The surface this binder covers on its target, a bacterial UspA domain-containing protein, takes in a largely hydrophobic strand near the C-terminus, together with nearby loops and parts of helices. The binder is a 74-residue miniprotein.

Target sequence: MYQKILVPLDGSKLAECALSHVKNLVKEGAVEEVTLLNVVTVSILGHSELHPGPIDINTLRENLLMESRKYLAEVESQFASEGIHVKTESLEANRPADAISDYAQKNGVELIVIATHGYAGLKKLMFGSVALRVLHDSHVPVLLIRPESCR

Starting binder sequence: GLEPADIALRFFERFPGWFAILEPNPDDPYLHRITVLKLVRDENGELVYRTRTYRVVFDPDDDDEVTVELLAEN

Predicted starting complex, target first:
């Protein structure tokens, strides 16, 4: 059905809950290539209390990208343990939703996978702000996964 | 008019436990295509998708009027 799919991850349990369903897509032969994508936004606003001296933006960027790659390597290892090969991408961008959409367009991605919260009794879906913007601005189909079924 | 997230909510209510693929239609904001799907095991024990594809049309003059048409199922 789809050859190339993109799975944006942000370290949350919500996004990671969708991964079991992505693995099922691969096992059924519906997907040939999975890219796990994490977008890092470099900001100095939250670091003044931890680093009272001058902030080295290049070092901060390098550390954030290193942590992103480490995170994605851990997720990649989970896929590899089940015999599934995936690609990983760590990107720096000021506007994560735009970066996700641009990556998808540039790389011929056919489907973007997004997890959403469903709350019993509220009759409302909850998205992170990045995921909601991707859903509304995407030029490719978006698969919505409901993580309540992950338990 | 309904946003994509609102459309998805309506379908999740009708298809509990299913996933949804929302297809963009940049040429017509009043026409959407939605495929709902569930992973099931077939008679041979292989995992396959059960799918239903719908066309959703909103009346540009009446935000509450929605036409839903089943296009395909497997």
């Amino acid at each position: 059905m789809y050859q190339k799919i993109l799975v944006p991850l942000d370290g949350s349990k919500l996004a990671e809950c969708a991964l079991s369903h992505v693995k099922n897509l691969v096992k059924e032969g519906a997907v040939e290539e999975v890219t796990l994508l994490n977008v890092v936004t470099v900001s100095i606003l939250g670091h003044s209390e931890l680093h009272p001296g001058p902030i080295d933006i290049n070092t901060l960027r390098e550390n954030l990208l290193m942590e992103s790659r480490k995170y994605l390597a851990e997720v990649e290892s989970q896929f590899a343990s089940e015999g599934i090969h995936v690609k990983t991408e760590s990107l720096e961008a000021n506007r994560p939703a735009d970066a996700i959409s641009d990556y998808a367009q540039k790389n011929g991605v056919e489907l973007i996978v997004i997890a959403t919260h469903g709350y019993a009794g509220l009759k409302k879906l909850m998205f992170g702000s990045v995921a909601l913007r991707v859903l509304h601005d995407s030029h490719v189909p978006v698969l919505l996964i409901r993580p309540e079924s992950c338990r | 008019g309904l946003e994509p997230a609102d459309i998805a909510l309506r379908f999740f209510e009708r298809f509990p436990g299913w996933f949804a693929i929302l297809e963009p239609n940049p040429d017509d904001p009043y026409l959407h295509r939605i495929t709902v799907l569930k992973l099931v095991r077939d008679e041979n024990g292989e995992l396959v998708y059960r799918t239903r594809t719908y066309r959703v049309v909103f009346d540009p003059d009446d935000d509450d009027e929605v036409t839903v048409e089943l296009l395909a199922e497997n």

At the start, the binder's first strand forms backbone hydrogen bonds with target Val142 and Leu144, while its first helix lies against the target loop running from Lys123 to Phe127. All structures and binding outcomes here are computed, and none is measured. Each variant puts one or more substitutions into the template, meaning the best binder so far, and is ranked against it.

Does A5K+A8T weaken or strengthen predicted binding to the target?

Prediction: Weakens, greatly. In the binder's first helix, Ala5 rests on target Phe127, and Ala8 grazes target Leu125 and Leu144. The variant cannot be placed reliably. Larger, more polar side chains probably suit this greasy patch poorly, though either substitution could be responsible.

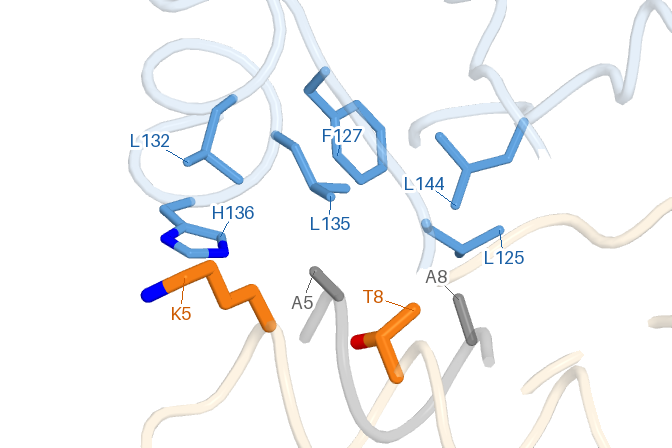
A5K+A8T laid onto the template's pose near target Leu125, Phe127 and Leu144, with old side chains gray, new ones orange and target residues blue. The close-ups each come from a single predicted structure, whose polar contacts are dashed; a bond that most other predictions lack is treated as absent in the text.

Would you expect L22H+L47E to push the binder's affinity up or down?

Prediction: Down. Binder Leu22, in the first strand, bonds to the backbone of target Val142 and leans on target Leu144. Binder Leu47, in the third strand, just reaches target Glu28. No dependable complex emerges. Histidine may be too polar for its site, or the new glutamate may repel Glu28.

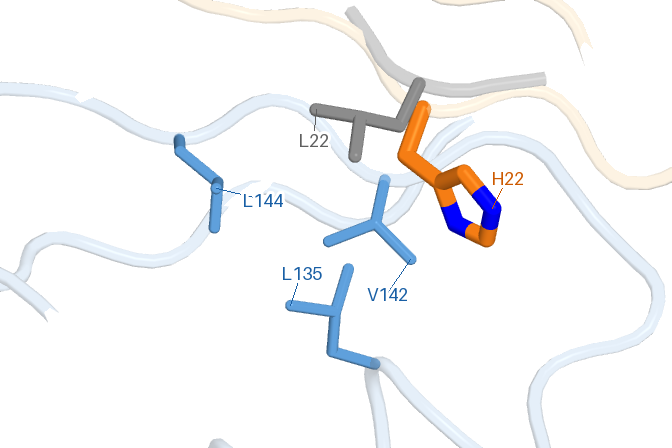
L22H beside target Leu135, Val142 and Leu144.

Can you tell whether modelled binding gets worse or better with E3T+L22I?

Prediction: Better, most likely. Binder Ile22 keeps the contacts with target Val142 and Leu144 and adds target Leu135. In the binder's opening loop, Thr3 gives up glutamate's contact with target His136 and only brushes target Lys123. Isoleucine favors strands and here reaches more hydrophobic surface, a plausible benefit, although neither substitution is tested alone. This variant becomes the template.

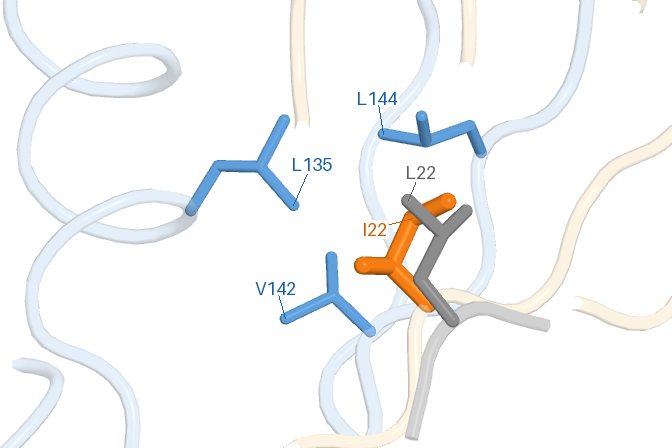
L22I with target Leu135, Val142 and Leu144.

Is A20P+Y49R expected to weaken or strengthen binding?

Prediction: Strengthen. In the binder's first strand, Pro20 retains alanine's backbone hydrogen bond with target Leu144 and also nestles against that residue. Proline has no amide hydrogen, but its carbonyl can still accept a bond. In the third strand, Arg49 trades tyrosine's contact with target Leu25 for a salt bridge to target Glu28. Both may help, and the pose also shifts, so credit cannot be divided. Both enter the template.

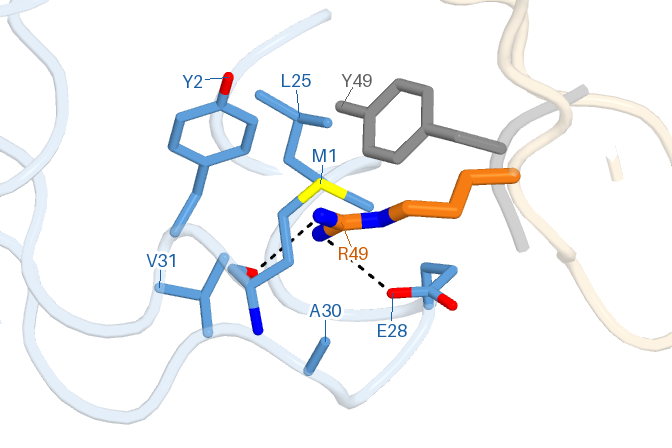
Y49R near target Leu25 and Glu28, with the old binder laid onto the new pose.

In your opinion, does A5G move computed affinity up or down?

Prediction: Down. The methyl group of binder Ala5 sits against target Phe127, whereas glycine only skims target Leu125, Phe127 and Leu135. The cost probably comes from losing this small hydrophobic contact, and perhaps from glycine loosening the helix.

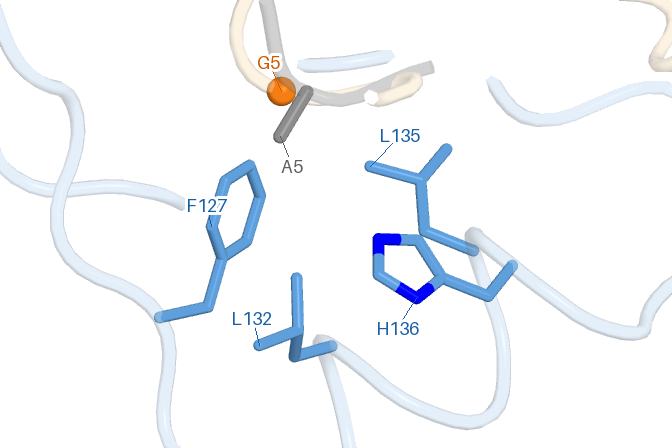
A5G facing target Phe127, Leu132 and Leu135.

Does predicted binding get worse or better with the F19A+I21L variant?

Prediction: Much worse, most likely. In the binder's first strand, Phe19 covers target His21, Leu144 and Ile145, while alanine hardly reaches the surface. Binder Ile21 fits against target Tyr2, Leu111 and Leu143; leucine keeps Leu143 but exchanges the others for target Pro141. Poorer packing along the strand is a likely cause, with neither substitution isolated.

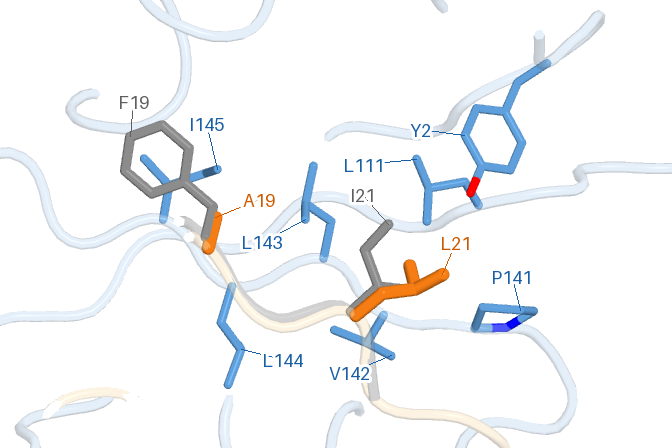
F19A+I21L among target Tyr2, Leu111, Pro141, Leu143 and Ile145.

Does F12Y weaken or strengthen modelled binding?

Prediction: Weakens, sharply. From the first helix, binder Phe12 lodges among target Thr116, Leu125, Leu144 and Arg146. Tyrosine loses Thr116 and gains hydrogen bonds to the backbone of Leu144 and Arg146. Those bonds apparently fail to repay the cost of fitting a hydroxyl here and stripping away its water.

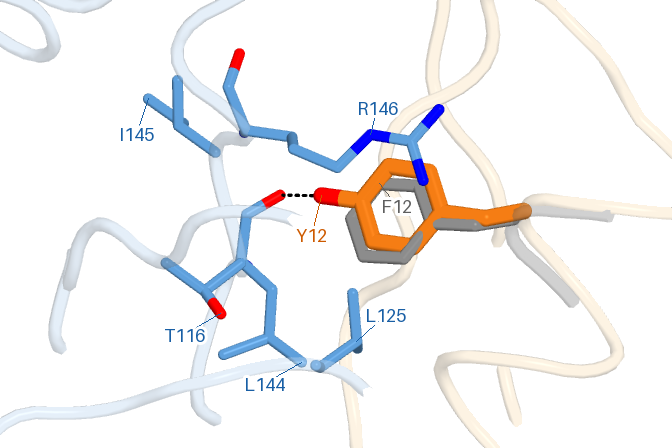
F12Y amid target Thr116, Leu125, Leu144 and Arg146.

Which way would you expect I21V to push affinity, up or down?

Prediction: Down. Valine at binder position 21 still meets target Leu143 but no longer reaches target Tyr2 or Leu111. Valine and isoleucine both suit strands, so the missing methyl group and its packing are the likely explanation.

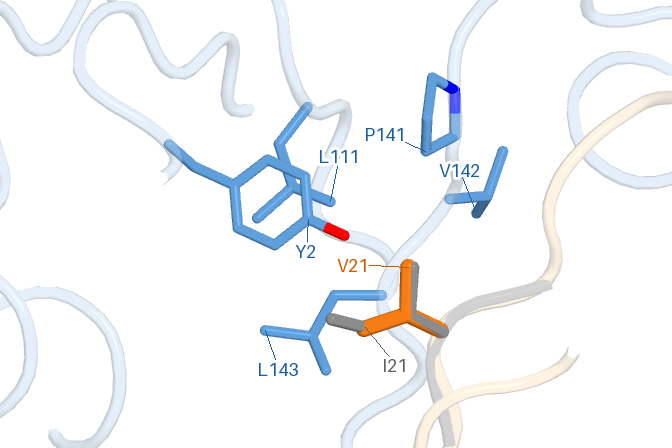
I21V opposite target Tyr2, Leu111 and Leu143.

Can you say whether computed binding gets worse or better with L9M+I21P?

Prediction: Far worse, most likely. Leu9, in the binder's first helix, lies along target Lys123, Lys124 and Leu125, and binder Ile21 meets target Tyr2, Leu111 and Leu143. The variant has no trustworthy placement. Proline could sacrifice that packing and distort the strand, but methionine may share the blame.

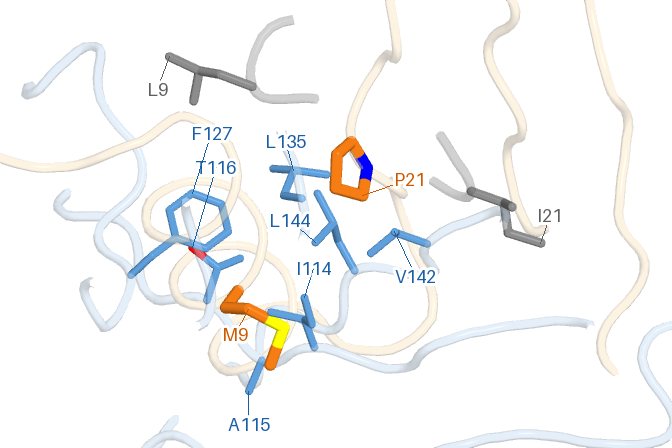
L9M+I21P laid onto the template's pose, with target Thr116, Phe127, Val142 and Leu144.

Is F12M+R49N predicted to weaken or strengthen binding?

Prediction: Weaken, by a wide margin. The binder gives up both the aromatic ring beside target Leu125 and Leu144 and the positive charge paired with target Glu28. Where it then sits is uncertain. Flexible methionine may fill the ring's space poorly, and short, neutral asparagine cannot form a salt bridge.

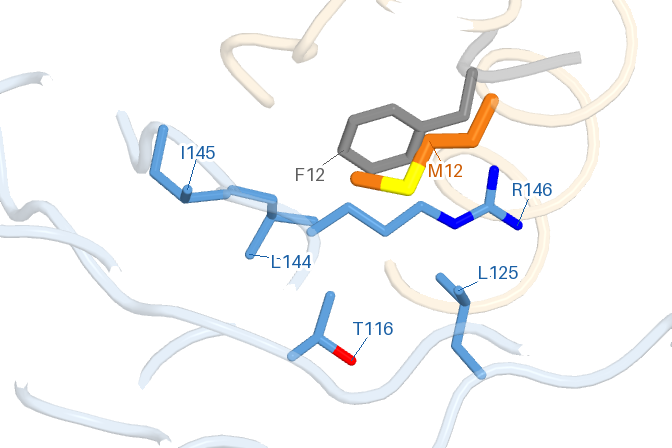
F12M with target Thr116, Leu125, Leu144 and Arg146.

What is your view: does F12Y+P20A send predicted affinity up or down?

Prediction: Far down. The substitutions alter binder Phe12 and Pro20, which both press against target Leu144, and no convincing arrangement results. F12Y already fares very badly alone, so this variant says little about returning position 20 to alanine, except that it offers no rescue.

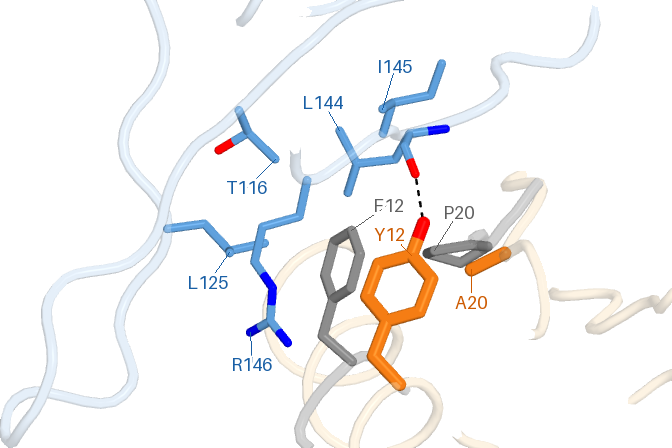
F12Y+P20A around target Leu125, Leu144 and Arg146.

Should binding be expected to get worse or better with A8L+L39A?

Prediction: Much worse, most likely. Binder Ala8 lies just within reach of target Leu125 and Leu144, while Leu39, in the binder's second strand, contacts target Asn24, Leu25 and Glu28. The variant's position is unresolved. Leucine might crowd the helix against the target, and alanine might leave a gap under the strand.

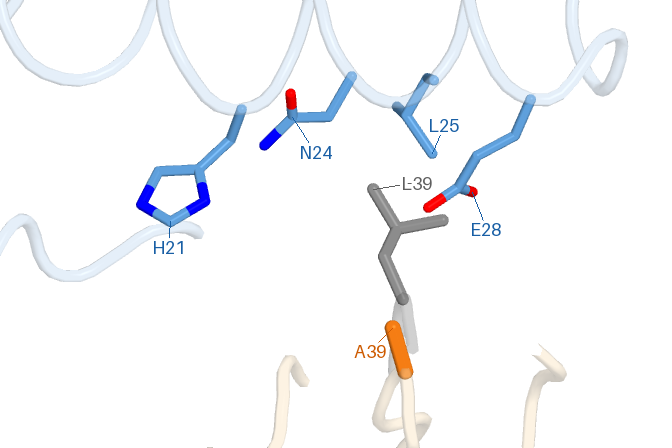
L39A across from target Asn24, Leu25 and Glu28.

Does F19V+R49F weaken or strengthen computed binding?

Prediction: Weakens, severely. Valine replaces the binder ring lying over target His21, Leu144 and Ile145, and phenylalanine replaces the arginine paired with target Glu28. Losing the salt bridge is a reasonable suspect, but the effects cannot be separated, and the modelled complex is too uncertain to inspect.

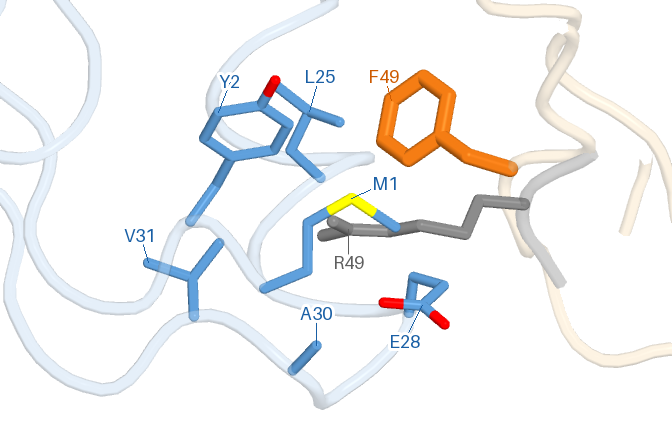
R49F laid onto the template's pose near target Leu25, Glu28 and Ala30.

Do you think F12W+R49K pushes modelled affinity up or down?

Prediction: Down, steeply. Binder Trp12 keeps phenylalanine's contacts and adds target Ile145, but binder Phe19 loses Ile145 and binder Pro20 stops packing against target Leu144. Lys49 leaves target Glu28 for target Met1, so keeping the charge does not keep the salt bridge. That loss, crowding by the larger ring, or both may explain the fall.

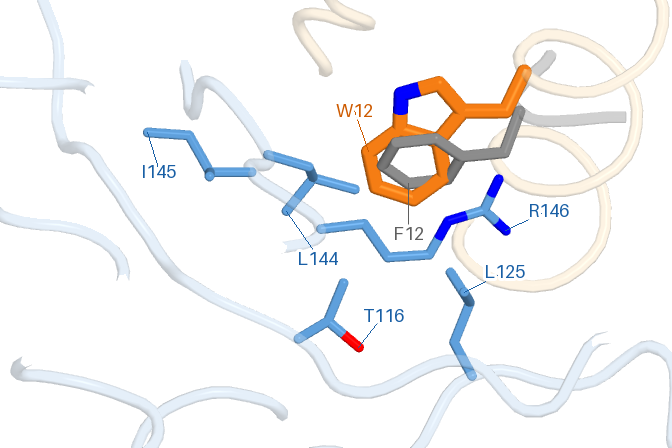
F12W among target Thr116, Leu125, Leu144, Ile145 and Arg146.

Can you tell whether predicted binding gets worse or better with L9F+I21S?

Prediction: Far worse, most likely. Phenylalanine adds bulk where binder Leu9 meets target Lys123 through Leu125, and serine puts a small polar group where binder Ile21 meets target Tyr2, Leu111 and Leu143. No reliable pose is found. Harm from serine would agree with I21V, while phenylalanine's part remains unknown.

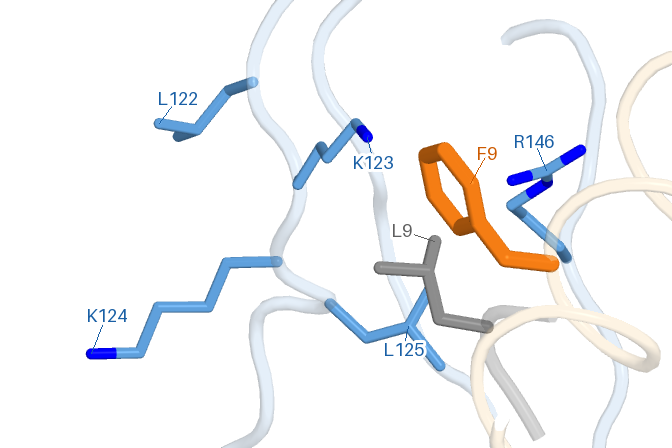
L9F laid onto the template's pose beside target Lys123, Lys124 and Leu125.

Is P20F+H32F expected to weaken or strengthen binding?

Prediction: Weaken, greatly. Binder Pro20 sits directly against target Leu144, whereas His32, in the binder's second strand, has no lasting contact with the target. The variant cannot be positioned with confidence. A bulky ring at 20 could obstruct strand pairing, though H32F might instead disturb the binder's own fold.

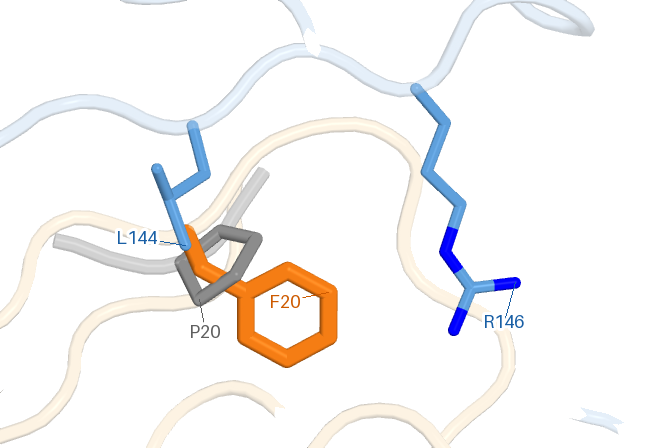
P20F next to target Leu144 and Arg146.

Would you say I22L+R49F moves computed affinity up or down?

Prediction: Down, a long way. Binder Leu22 keeps the backbone bond with target Val142 but touches target Leu144 in place of Leu135. Binder Phe49 settles on target Leu25 and Ala30 with no salt bridge, and binder Leu39 loses target Leu25 and Glu28. The new hydrophobic contacts seem a poor exchange for those surrendered.

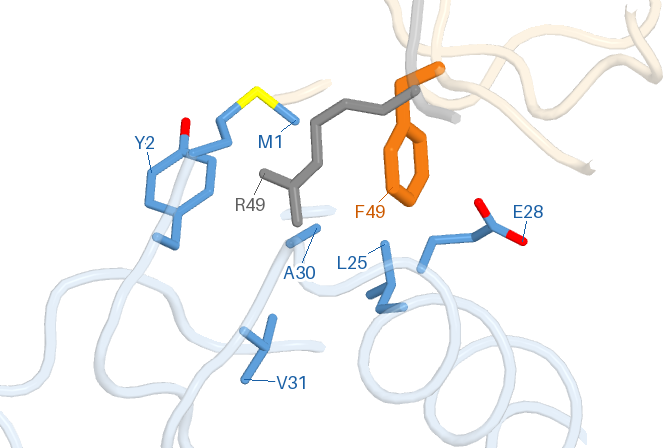
R49F with target Leu25, Glu28 and Ala30.

Does modelled binding get worse or better with the F19N variant?

Prediction: Better, most likely. In the binder's first strand, Asn19 keeps target Ile145 but drops phenylalanine's contacts with target His21 and Leu144. The contacts do not explain the gain. The ring is evidently dispensable, so its removal alone should not be blamed for the results of the pairs containing F19A or F19V. F19N joins the template.

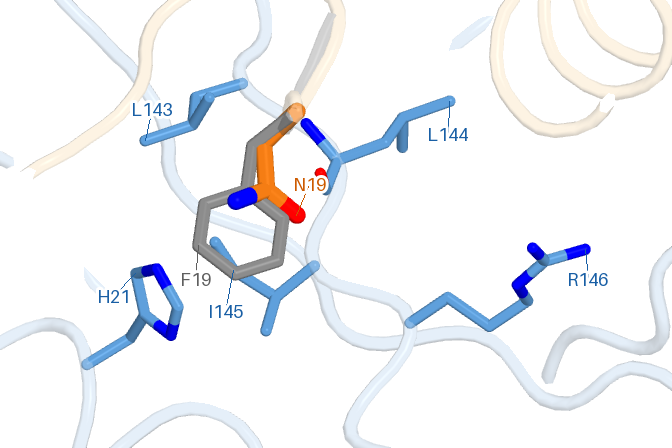
F19N near target His21, Leu144 and Ile145.

Does A8Q+L47M weaken or strengthen predicted binding?

Prediction: Weakens, heavily. Binder Gln8 loses alanine's light touch on target Leu125 and Leu144. Binder Met47 swaps leucine's packing against target Lys27 and Glu28 for a backbone hydrogen bond to target Asn24. Binder Thr3 and Pro4 also part from target His136, suggesting that the pair unseats the start of the helix.

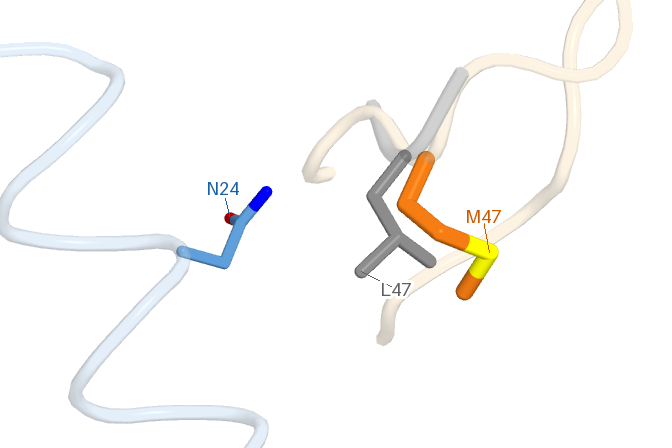
L47M by target Asn24, with the old binder laid onto the new pose.

The best design overall carries E3T+F19N+A20P+L22I+Y49R. It is predicted to bind far better than the start, and its interface is modelled with confidence.

Final binder sequence: GLTPADIALRFFERFPGWNPIIEPNPDDPYLHRITVLKLVRDENGELVRRTRTYRVVFDPDDDDEVTVELLAEN

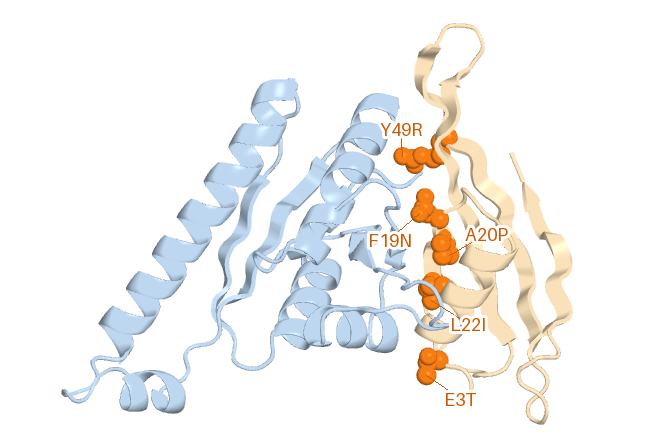
The whole final complex, with the target pale blue, the binder pale orange and side chains that differ from the start as orange spheres.

The predictions favor a binder strand that pairs with the backbone of target Val142 and Leu144. Along it, they prefer asparagine to phenylalanine at 19, and isoleucine at 21, reaching target Tyr2, Leu111 and Leu143. In the helix, they favor alanine at 5 against target Phe127 and phenylalanine at 12 beside target Leu125 and Leu144. With support only from paired substitutions, they also favor a small residue at 8, leucine at 9, proline at 20, isoleucine at 22, and arginine at 49 bridging to target Glu28, with leucines at 39 and 47 nearby.

They argue against glycine at 5, a shorter side chain at 21 and a hydroxyl on the ring at 12, even one that gains hydrogen bonds. Less certainly, because other substitutions came with them, they also disfavor enlarging binder Ala8, putting methionine or tryptophan at 12, and replacing binder Arg49, even with lysine.